# Mutating a nanobody against a Rickettsia ankyrin repeat protein

The target was an ankyrin repeat domain-containing protein from Rickettsia, possibly a single domain of it. The site combined hydrophobic helical residues (Val44, Ile56, Ile64, Ile67), acidic residues (Glu49, Glu53, Glu61, Asp68) and an aromatic stretch near the C-terminus. All structures and changes in binding came from computation, and none was measured.

Target sequence: MFEKLIEAIKAENTAEAQKLIAQMDTNELSKVNNDGDTTLSLAVLYRLEKVCELLIPRMSEQAINHIDNQWQHSFKYS

Starting nanobody: QVQLVESGGGLVQAGGSLRLSCAASRRESIILRLAWFRQAPGKEREFVAKINLAGSGTTYGDSVKGRFTISRDKGKNTVYLQMDSLKPEDTAVYYCAARVIVLGANAPSPDSYWGQGTQVTVSS

Predicted structure:
Amino acid sequence: MFEKLIEAIKAENTAEAQKLIAQMDTNELSKVNNDGDTTLSLAVLYRLEKVCELLIPRMSEQAINHIDNQWQHSFKYS
Amino acid sequence: QVQLVESGGGLVQAGGSLRLSCAASRRESIILRLAWFRQAPGKEREFVAKINLAGSGTTYGDSVKGRFTISRDKGKNTVYLQMDSLKPEDTAVYYCAARVIVLGANAPSPDSYWGQGTQVTVSS
Repeated sequence: MFEKLIEAIKAENTAEAQKLIAQMDTNELSKVNNDGDTTLSLAVLYRLEKVCELLIPRMSEQAINHIDNQWQHSFKYS
Repeated sequence: QVQLVESGGGLVQAGGSLRLSCAASRRESIILRLAWFRQAPGKEREFVAKINLAGSGTTYGDSVKGRFTISRDKGKNTVYLQMDSLKPEDTAVYYCAARVIVLGANAPSPDSYWGQGTQVTVSS
């Protein structure tokens, strides 16, 4: 289902993406493909705000930190 | 792209309680984390608490553990700081801060946004 969700995101098919997200668990949603893409990083790229809002509470803290750590390191004060 | 508005500050006697709110509004961005910091006159800004909006992670500064509680409204970008057992040394301007990803970035690059602050004064 990860690959199908990636395809729906790239097609900007929010309705299909929402259906797939409802059927997937945290491990599947938090996968990284061979190109380094995640469900969240692609949803951000394609400006799919609703998809991002559905993904964020379902993803592991480590998956969120992966995006944060790629370009800028930690909040200075934490 | 992100605006943060703190509220709920004021004057309270030592031993009392206050609840701060941080209302976040955003355009074309997603909030990853919300945090509270504070700054007393003549001191450096101090970390108070943070909450990750993914998962359930909360972290507290050592000086406030057991007395302060950070929480959020589900489905809203509003975060609360419940401050109990207040002491005069808790007197400071309290700031809300956000760690944010801007939509449409080819490679997401989180950035930080700050509110203007709310004054908390604890009298002895």

The binder was a 124-residue nanobody, numbered sequentially along its chain. Each round mutated the running best, initially the starting design.

## Round 1: Gly55→Ser/Leu103→Val/Pro108→Phe

In the binder's CDR2, Gly55 grazed target Ile56, Pro57 and Met59. In CDR3, Leu103 packed against target Arg47 and Glu49, with a backbone hydrogen bond to Arg47, and Pro108 rested on target Ile67.

The mutations were expected to weaken the complex, and the running best stayed. No reliable binding mode emerged, so the cause could not be traced.

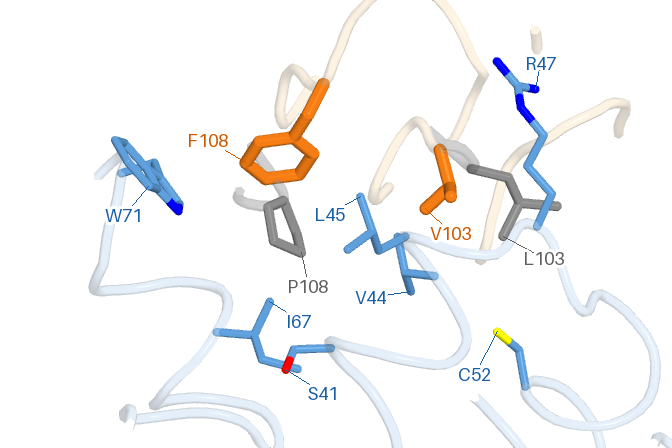
Pro108→Phe and Leu103→Val laid onto the earlier pose near target Val44, Arg47 and Ile67, with old side chains gray, new ones orange and target residues blue. In every panel, a dashed line is a polar contact in that particular model; the text goes by what most predictions agree on, which may be fewer bonds.

## Round 2: Gly104→Thr/Pro108→Tyr

In CDR3, Gly104 made a backbone-to-backbone hydrogen bond with target Val44, and Pro108 lay against target Ile67.

Carrying this pair, the binder was predicted to attach less firmly, and it was dropped. Its placement was again uncertain. Glycine and proline both shape loops, so replacing them may have distorted CDR3.

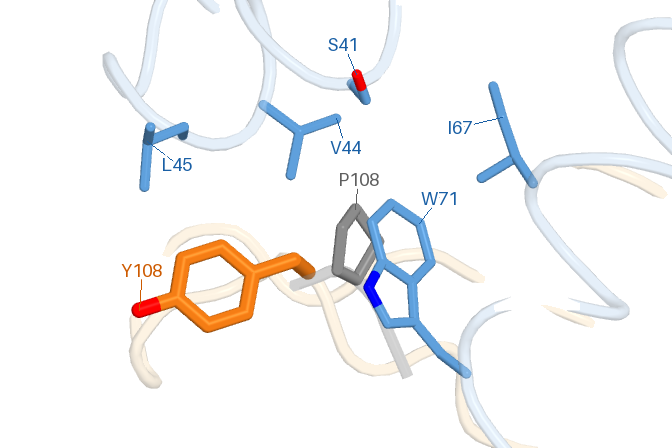
Pro108→Tyr near target Val44, Leu45 and Ile67.

## Round 3: Ala98→Phe/Arg99→Tyr/Ala107→Tyr

In CDR3, Ala98 brushed target Phe75, Arg99 formed a salt bridge with target Asp68, and Ala107 had no lasting contact.

Adding these aromatics made predicted binding weaker, and they were discarded. The model found no convincing pose, perhaps because the loop could not accommodate so much bulk.

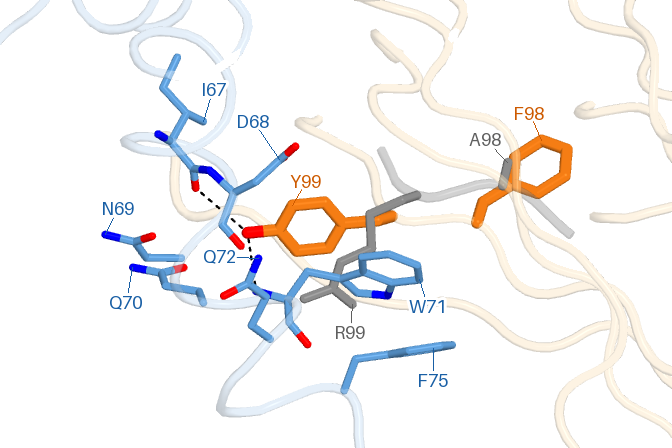
Arg99→Tyr and Ala98→Phe near target Asp68, Trp71 and Phe75.

## Round 4: Arg99→Ser

This mutation alone removed the CDR3 arginine paired with target Asp68.

Relative to the running best, it gave a roughly equivalent binder in the prediction, and Arg99 stayed. Ser99 packed against target Trp71. The salt bridge seemed dispensable here, possibly because binder Arg33 also paired with Asp68 in the starting design.

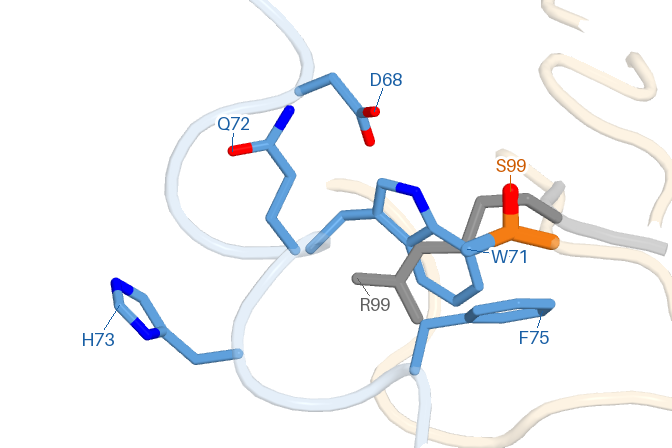
Arg99→Ser near target Asp68 and Trp71.

## Round 5: Ile30→Met/Pro110→Ile

Ile30 in CDR1 packed against target Cys52 and Ile56, while Pro110 in CDR3 made no steady contact.

For modelled binding, the pair was beneficial and became the running best. The pose shifted: Met30 stayed on target Cys52, and Ile110 reached target Ile67 and Trp71. Binder Ser29 gained packing and a hydrogen bond with target Glu53, and binder Leu32 met target Ile56. Binder Arg26 lost its salt bridges to target Glu49 and Glu53, and binder Asn52 its hydrogen bond to target Glu61. Added hydrophobic burial plausibly outweighed those losses, though neither mutation was tested alone.

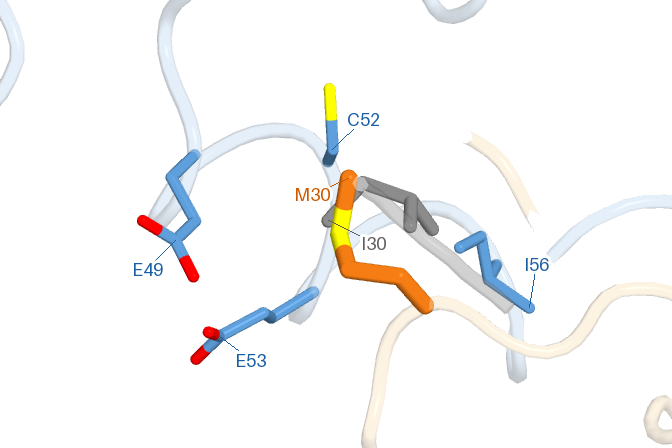
Ile30→Met near target Cys52, Glu53 and Ile56.

## Round 6: Ser29→Thr/Ala54→Met

Ser29 in CDR1 packed against and hydrogen-bonded to target Glu53. Ala54 in CDR2 skimmed target Pro57 and Met59.

The mutations probably left the binder holding less tightly, according to the prediction, and were not kept. Thr29 preserved serine's contacts, and Met54 spread across target Pro57 through Ser60. However, binder Arg33 lost packing on target Asp68, and binder Arg99 on target His73. The larger methionine may have levered the binder away there.

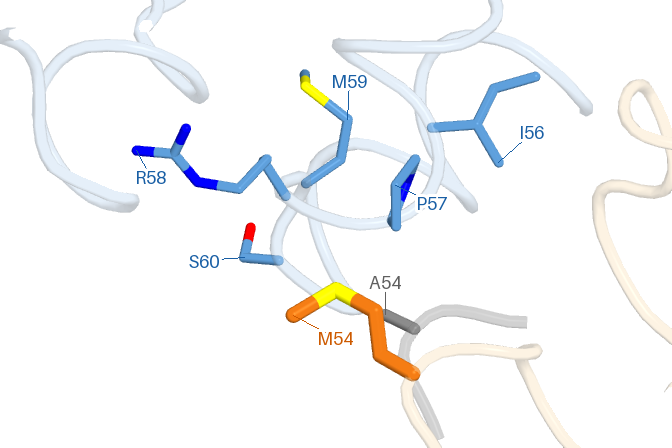
Ala54→Met beside target Pro57, Arg58, Met59 and Ser60.

## Round 7: Leu53→Ala

Leu53 in CDR2 had no consistent contact with the target.

Trimming it was expected to strengthen the complex, and Ala53 joined the running best. The alanine only brushed target Ile56, too little to explain the gain. A smaller side chain may have let the loop settle more easily.

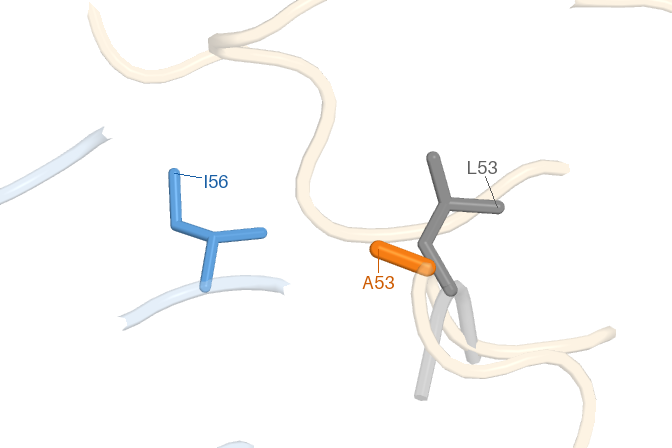
Leu53→Ala near target Ile56.

## Round 8: Arg33→Gln

Arg33 in CDR1 formed salt bridges with target Glu61 and Asp68, packed against Ile64 and hydrogen-bonded to Asn65.

Carrying glutamine, the binder was predicted to attach far less firmly, so Arg33 stayed. Gln33 kept the contacts with target Ile64 and Asn65, and binder Lys50 gained a hydrogen bond to Asn65, but the salt bridges vanished. This acidic patch apparently needed a positive partner.

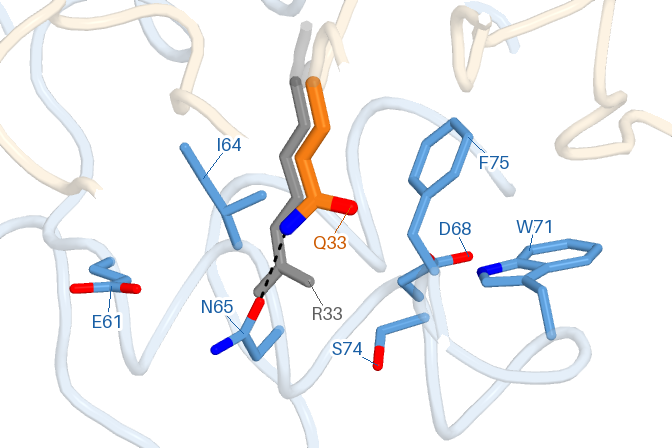
Arg33→Gln among target Glu61, Ile64, Asn65 and Asp68.

## Round 9: Glu28→Arg/Met30→Val/Leu103→Phe

In CDR1, Glu28 had no steady contact and Met30 lay on target Glu49 and Cys52. Leu103 in CDR3 packed against target Val44, Arg47 and Glu49, with a backbone hydrogen bond to Arg47.

Adding these mutations made computed binding weaker, and they were dropped. Arg28 grazed target Glu49, Val30 left Cys52 to lie on Glu49 and Glu53, and Phe103 kept the packing without the hydrogen bond. Binder Arg26 regained its salt bridges and binder Arg99 packed on target Asp68, but binder Ser29 lost target Glu53 and binder Arg33 its bridge to Asp68. Those losses probably outweighed the gains.

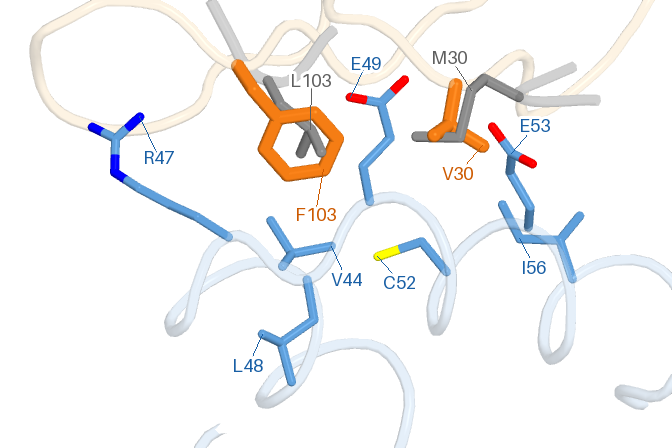
Leu103→Phe and Met30→Val near target Val44, Arg47, Glu49 and Cys52.

## Round 10: Ser112→Asp

Ser112, late in CDR3, lightly touched target Ser74 and Phe75.

Relative to the running best, aspartate gave a poorer predicted binder and was discarded. Asp112 packed against target Phe75, where a charge may have been costly to desolvate, especially facing an acidic site.

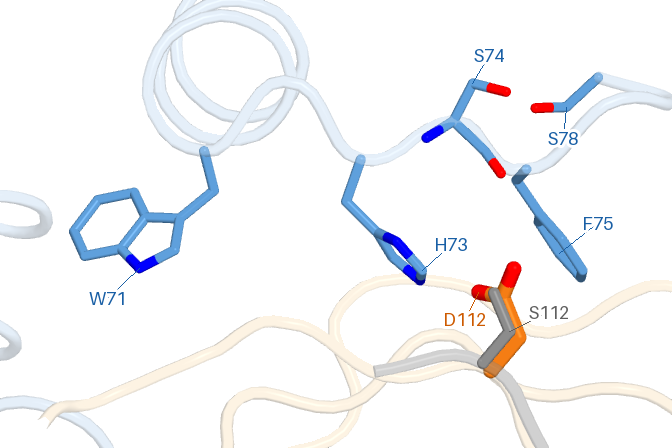
Ser112→Asp near target Ser74 and Phe75.

## Round 11: Ser109→Thr

Ser109 in CDR3 made no persistent contact with the target.

For modelled binding, threonine was detrimental, and serine stayed. Thr109 made no steady contact either, so the interface offered no explanation.

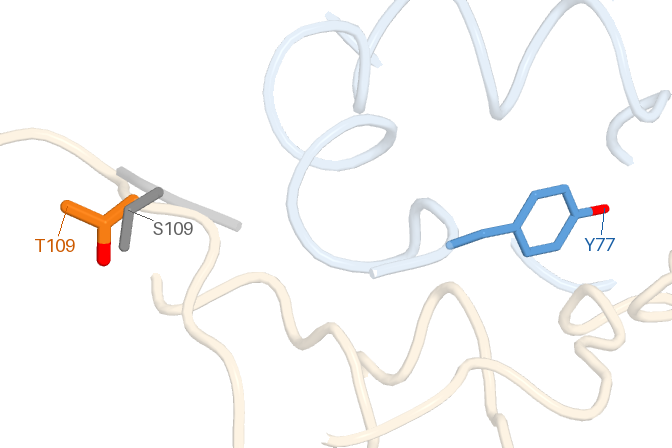
Ser109→Thr shown with target Tyr77.

## Round 12: Ser112→Tyr

The CDR3 serine that skimmed target Ser74 and Phe75 was now replaced with an aromatic residue.

Tyrosine was predicted to leave the binder holding less tightly and was not kept. Yet Tyr112 packed along target His73, Ser74 and Phe75 and hydrogen-bonded to the His73 backbone. The contacts did not explain the loss, but together with round 10 it suggested that this position preferred a small, neutral residue.

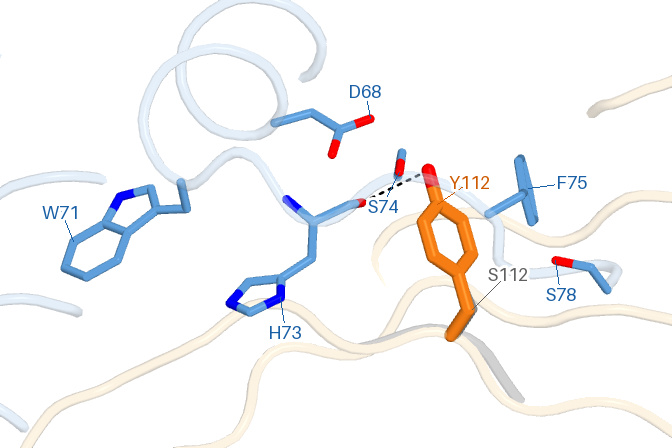
Ser112→Tyr beside target His73, Ser74 and Phe75.

## Round 13: Lys50→Leu/Ala54→Gly/Asn106→Pro

In CDR2, Lys50 grazed target Glu61 and Ala54 grazed target Pro57. Asn106 in CDR3 hydrogen-bonded to target Arg47 through its backbone.

The mutations were expected to strengthen the complex, and all were carried forward. Leu50 brushed target Trp71, while Gly54 and Pro106 kept their predecessors' contacts. As the pose shifted, binder Arg33 and Ser56 gained hydrogen bonds to the backbones of target Asp68 and Met59, respectively. Binder Ala53 packed against target Ile56, and binder Phe37 left target Phe75. A closer CDR2 fit or a stiffer CDR3 may have helped, but the contributions could not be separated.

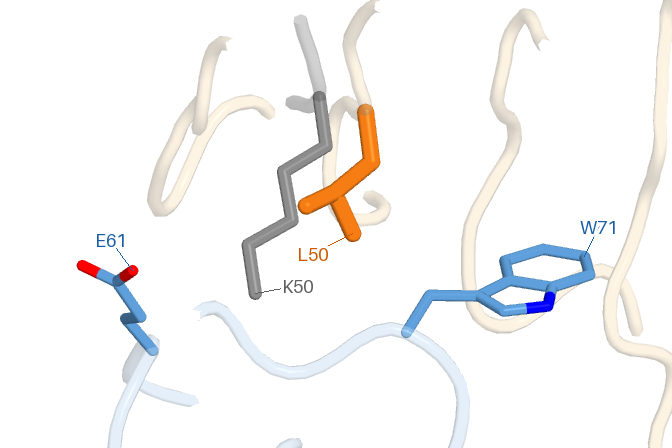
Lys50→Leu near target Glu61 and Trp71.

## Round 14: Met30→Val/Ser56→Thr

Met30 in CDR1 rested on target Cys52. Ser56 in CDR2 hydrogen-bonded to the target's Met59 backbone and packed against Ser60.

Carrying this pair, the binder was predicted to attach far less firmly, and the running best stood. Val30 touched target Cys52, Glu53 and Ile56, but Thr56 had no steady contact, and binder Asn52 left target Ile64. Binder Ala105 gained a backbone hydrogen bond to target Arg47. As in round 9, binder Arg26 recovered its salt bridges while binder Ser29 lost target Glu53, hinting that Val30 favored a less productive CDR1 arrangement. Loosening CDR2 probably added to the cost.

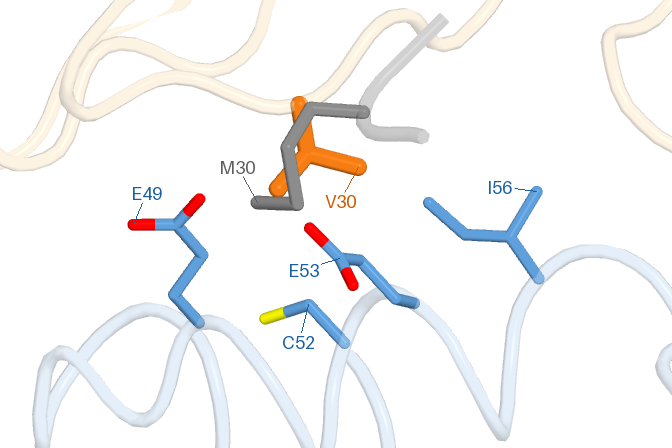
Met30→Val near target Cys52, Glu53 and Ile56.

## Round 15: Leu32→Phe/Arg33→Tyr/Pro106→Tyr

In CDR1, Leu32 packed against target Ile64 and Asp68. Arg33 hydrogen-bonded to target Asn65 and the Ile64 and Asp68 backbones, bridged to Asp68 and lay against Trp71. Pro106 in CDR3 made a backbone hydrogen bond to target Arg47.

Adding these aromatics made predicted binding much weaker, and they were discarded. In a shifted pose, Phe32 added target Ile67, Tyr33 hydrogen-bonded to Asp68 and packed on Ile64, Asp68 and Phe75, and Tyr106 only grazed Arg47. Binder Ile110 gained target Trp71, but binder Ala35 and Phe37 lost it, and binder Ser56 lost its hydrogen bond. As in round 8, removing the charge at position 33 was a likely cause.

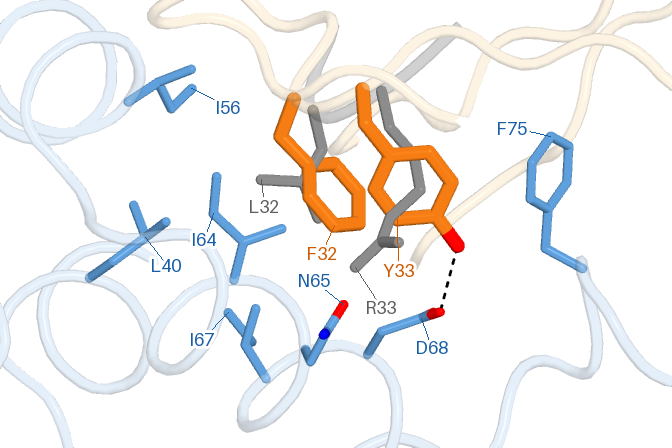
Arg33→Tyr and Leu32→Phe near target Ile64, Ile67, Asp68 and Phe75.

## Round 16: Arg33→Lys/Gly104→Met

Arg33 in CDR1 held its network around target Ile64, Asn65, Asp68 and Trp71. Gly104 in CDR3 made a backbone hydrogen bond to target Arg47.

Relative to the running best, the pair gave a poorer modelled binder and was dropped. Lys33 kept the bond to target Asn65 and the bridge to Asp68 but not the backbone hydrogen bonds, and Met104 merely brushed Arg47. The pose shifted: binder Ala35 and Phe37 exchanged target Trp71 for Phe75, which binder Leu50 also met, and binder Ala53 left target Ile56. Lysine seemed to supply arginine's charge without its full hydrogen bonding, although Met104 may have shared the blame.

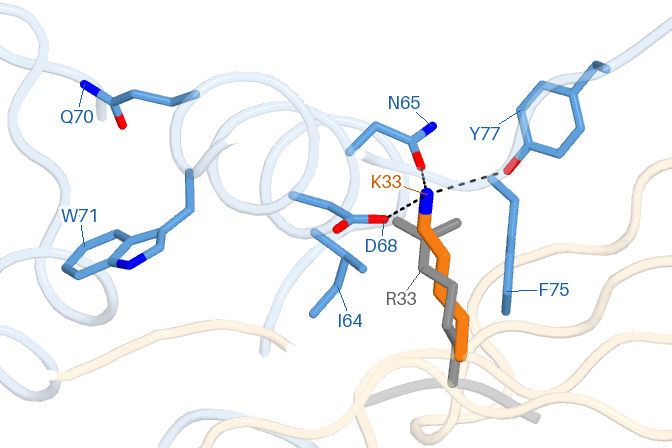
Arg33→Lys near target Ile64, Asn65, Asp68 and Trp71.

## Round 17: Ala98→Gly/Arg99→Lys/Ile110→Asn

In CDR3, Ala98 grazed target Trp71. Arg99 packed against target Asp68, Gln70 and Trp71 and bridged to Asp68, while Ile110 lay on target Ile67 and Asp68.

For predicted binding, the combination was strongly detrimental and was not kept. No dependable pose was found. A polar residue facing target Ile67, or a more flexible loop base, might have been responsible.

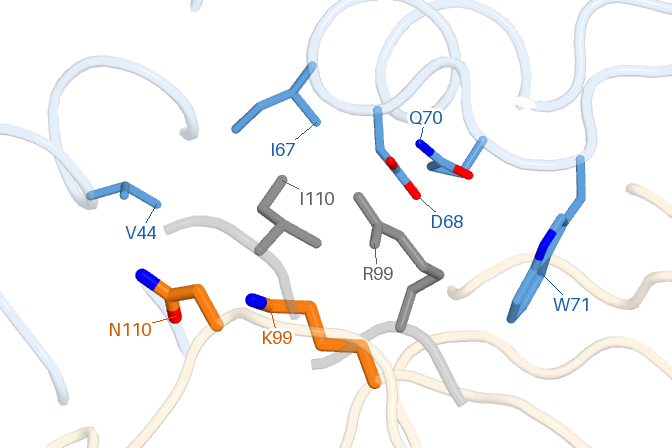
Arg99→Lys and Ile110→Asn laid onto the earlier pose near target Ile67, Asp68 and Trp71.

## Round 18: Leu50→Pro/Gly57→Asn/Ile110→Leu

In CDR2, Leu50 brushed target Trp71 and Gly57 brushed target Glu61. Ile110 in CDR3 packed against target Ile67 and Asp68.

The mutations were predicted to leave the binder holding far less tightly and were discarded. Pro50 made no steady contact, and Asn57 still only grazed target Glu61. With the pose shifted, Leu110 left target Ile67, packed on Asp68 and Trp71, and made a backbone hydrogen bond to His73. Binder Ala35 and Phe37 lost target Trp71, and binder Arg33 its bond to the target's Asp68 backbone. Proline may have disturbed the strand leading into CDR2, though it was not tested alone.

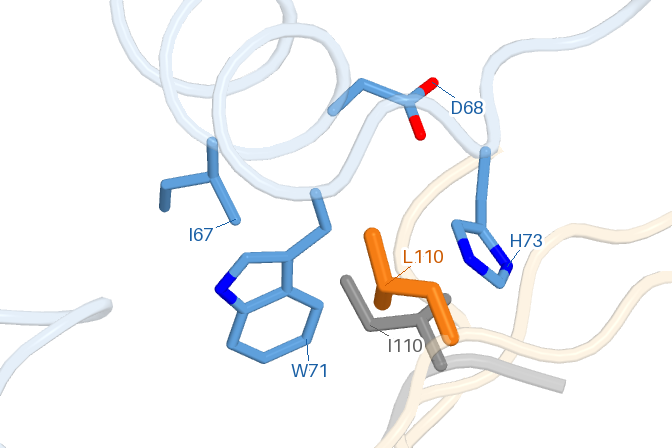
Ile110→Leu near target Ile67, Asp68, Trp71 and His73.

## The final design and the target's preferences

The best design came from round 13 and carried Ile30→Met/Lys50→Leu/Leu53→Ala/Ala54→Gly/Asn106→Pro/Pro110→Ile. It was predicted to bind far better than the starting nanobody, with a confidently modelled interface.

Final sequence: QVQLVESGGGLVQAGGSLRLSCAASRRESMILRLAWFRQAPGKEREFVALINAGGSGTTYGDSVKGRFTISRDKGKNTVYLQMDSLKPEDTAVYYCAARVIVLGAPAPSIDSYWGQGTQVTVSS

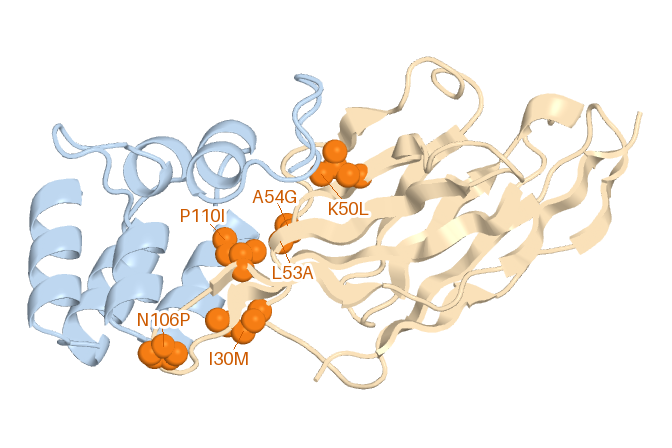
The final complex, with the target pale blue, the binder pale orange and side chains that differ from the start as orange spheres.

The predictions favored arginine at binder position 33, giving both charge and hydrogen bonds to the target's Ile64, Asn65 and Asp68 patch. Binder Arg99 also paired with Asp68, although serine served about as well in the starting design. The preferred pose surrounded target Trp71 with binder Arg33, Ala35, Phe37, Ala97, Arg99 and Trp114.

The target's helices took mostly aliphatic partners: binder Met30 on Cys52, Leu32 on Ile64, Ile101 on Leu40, Val44 and Ile56, Leu103 and Pro108 on Val44, and Ile110 on Ile67. Binder Gly104 and Pro106 offered backbone hydrogen bonds to target Arg47. Small residues were favored at binder positions 53 and 54, and serines at 29 and 56 for hydrogen bonds to target Glu53 and the Met59 backbone.

The predictions argued most clearly against neutralizing binder position 33, and also against aspartate or tyrosine at 112 and threonine at 109. Valine at 30 and added aromatics in CDR3 repeatedly appeared in poorer designs, mostly alongside other mutations. Extra contacts alone were a poor guide, and the modelled complex fared best when the network around binder Arg33 and target Trp71 stayed intact.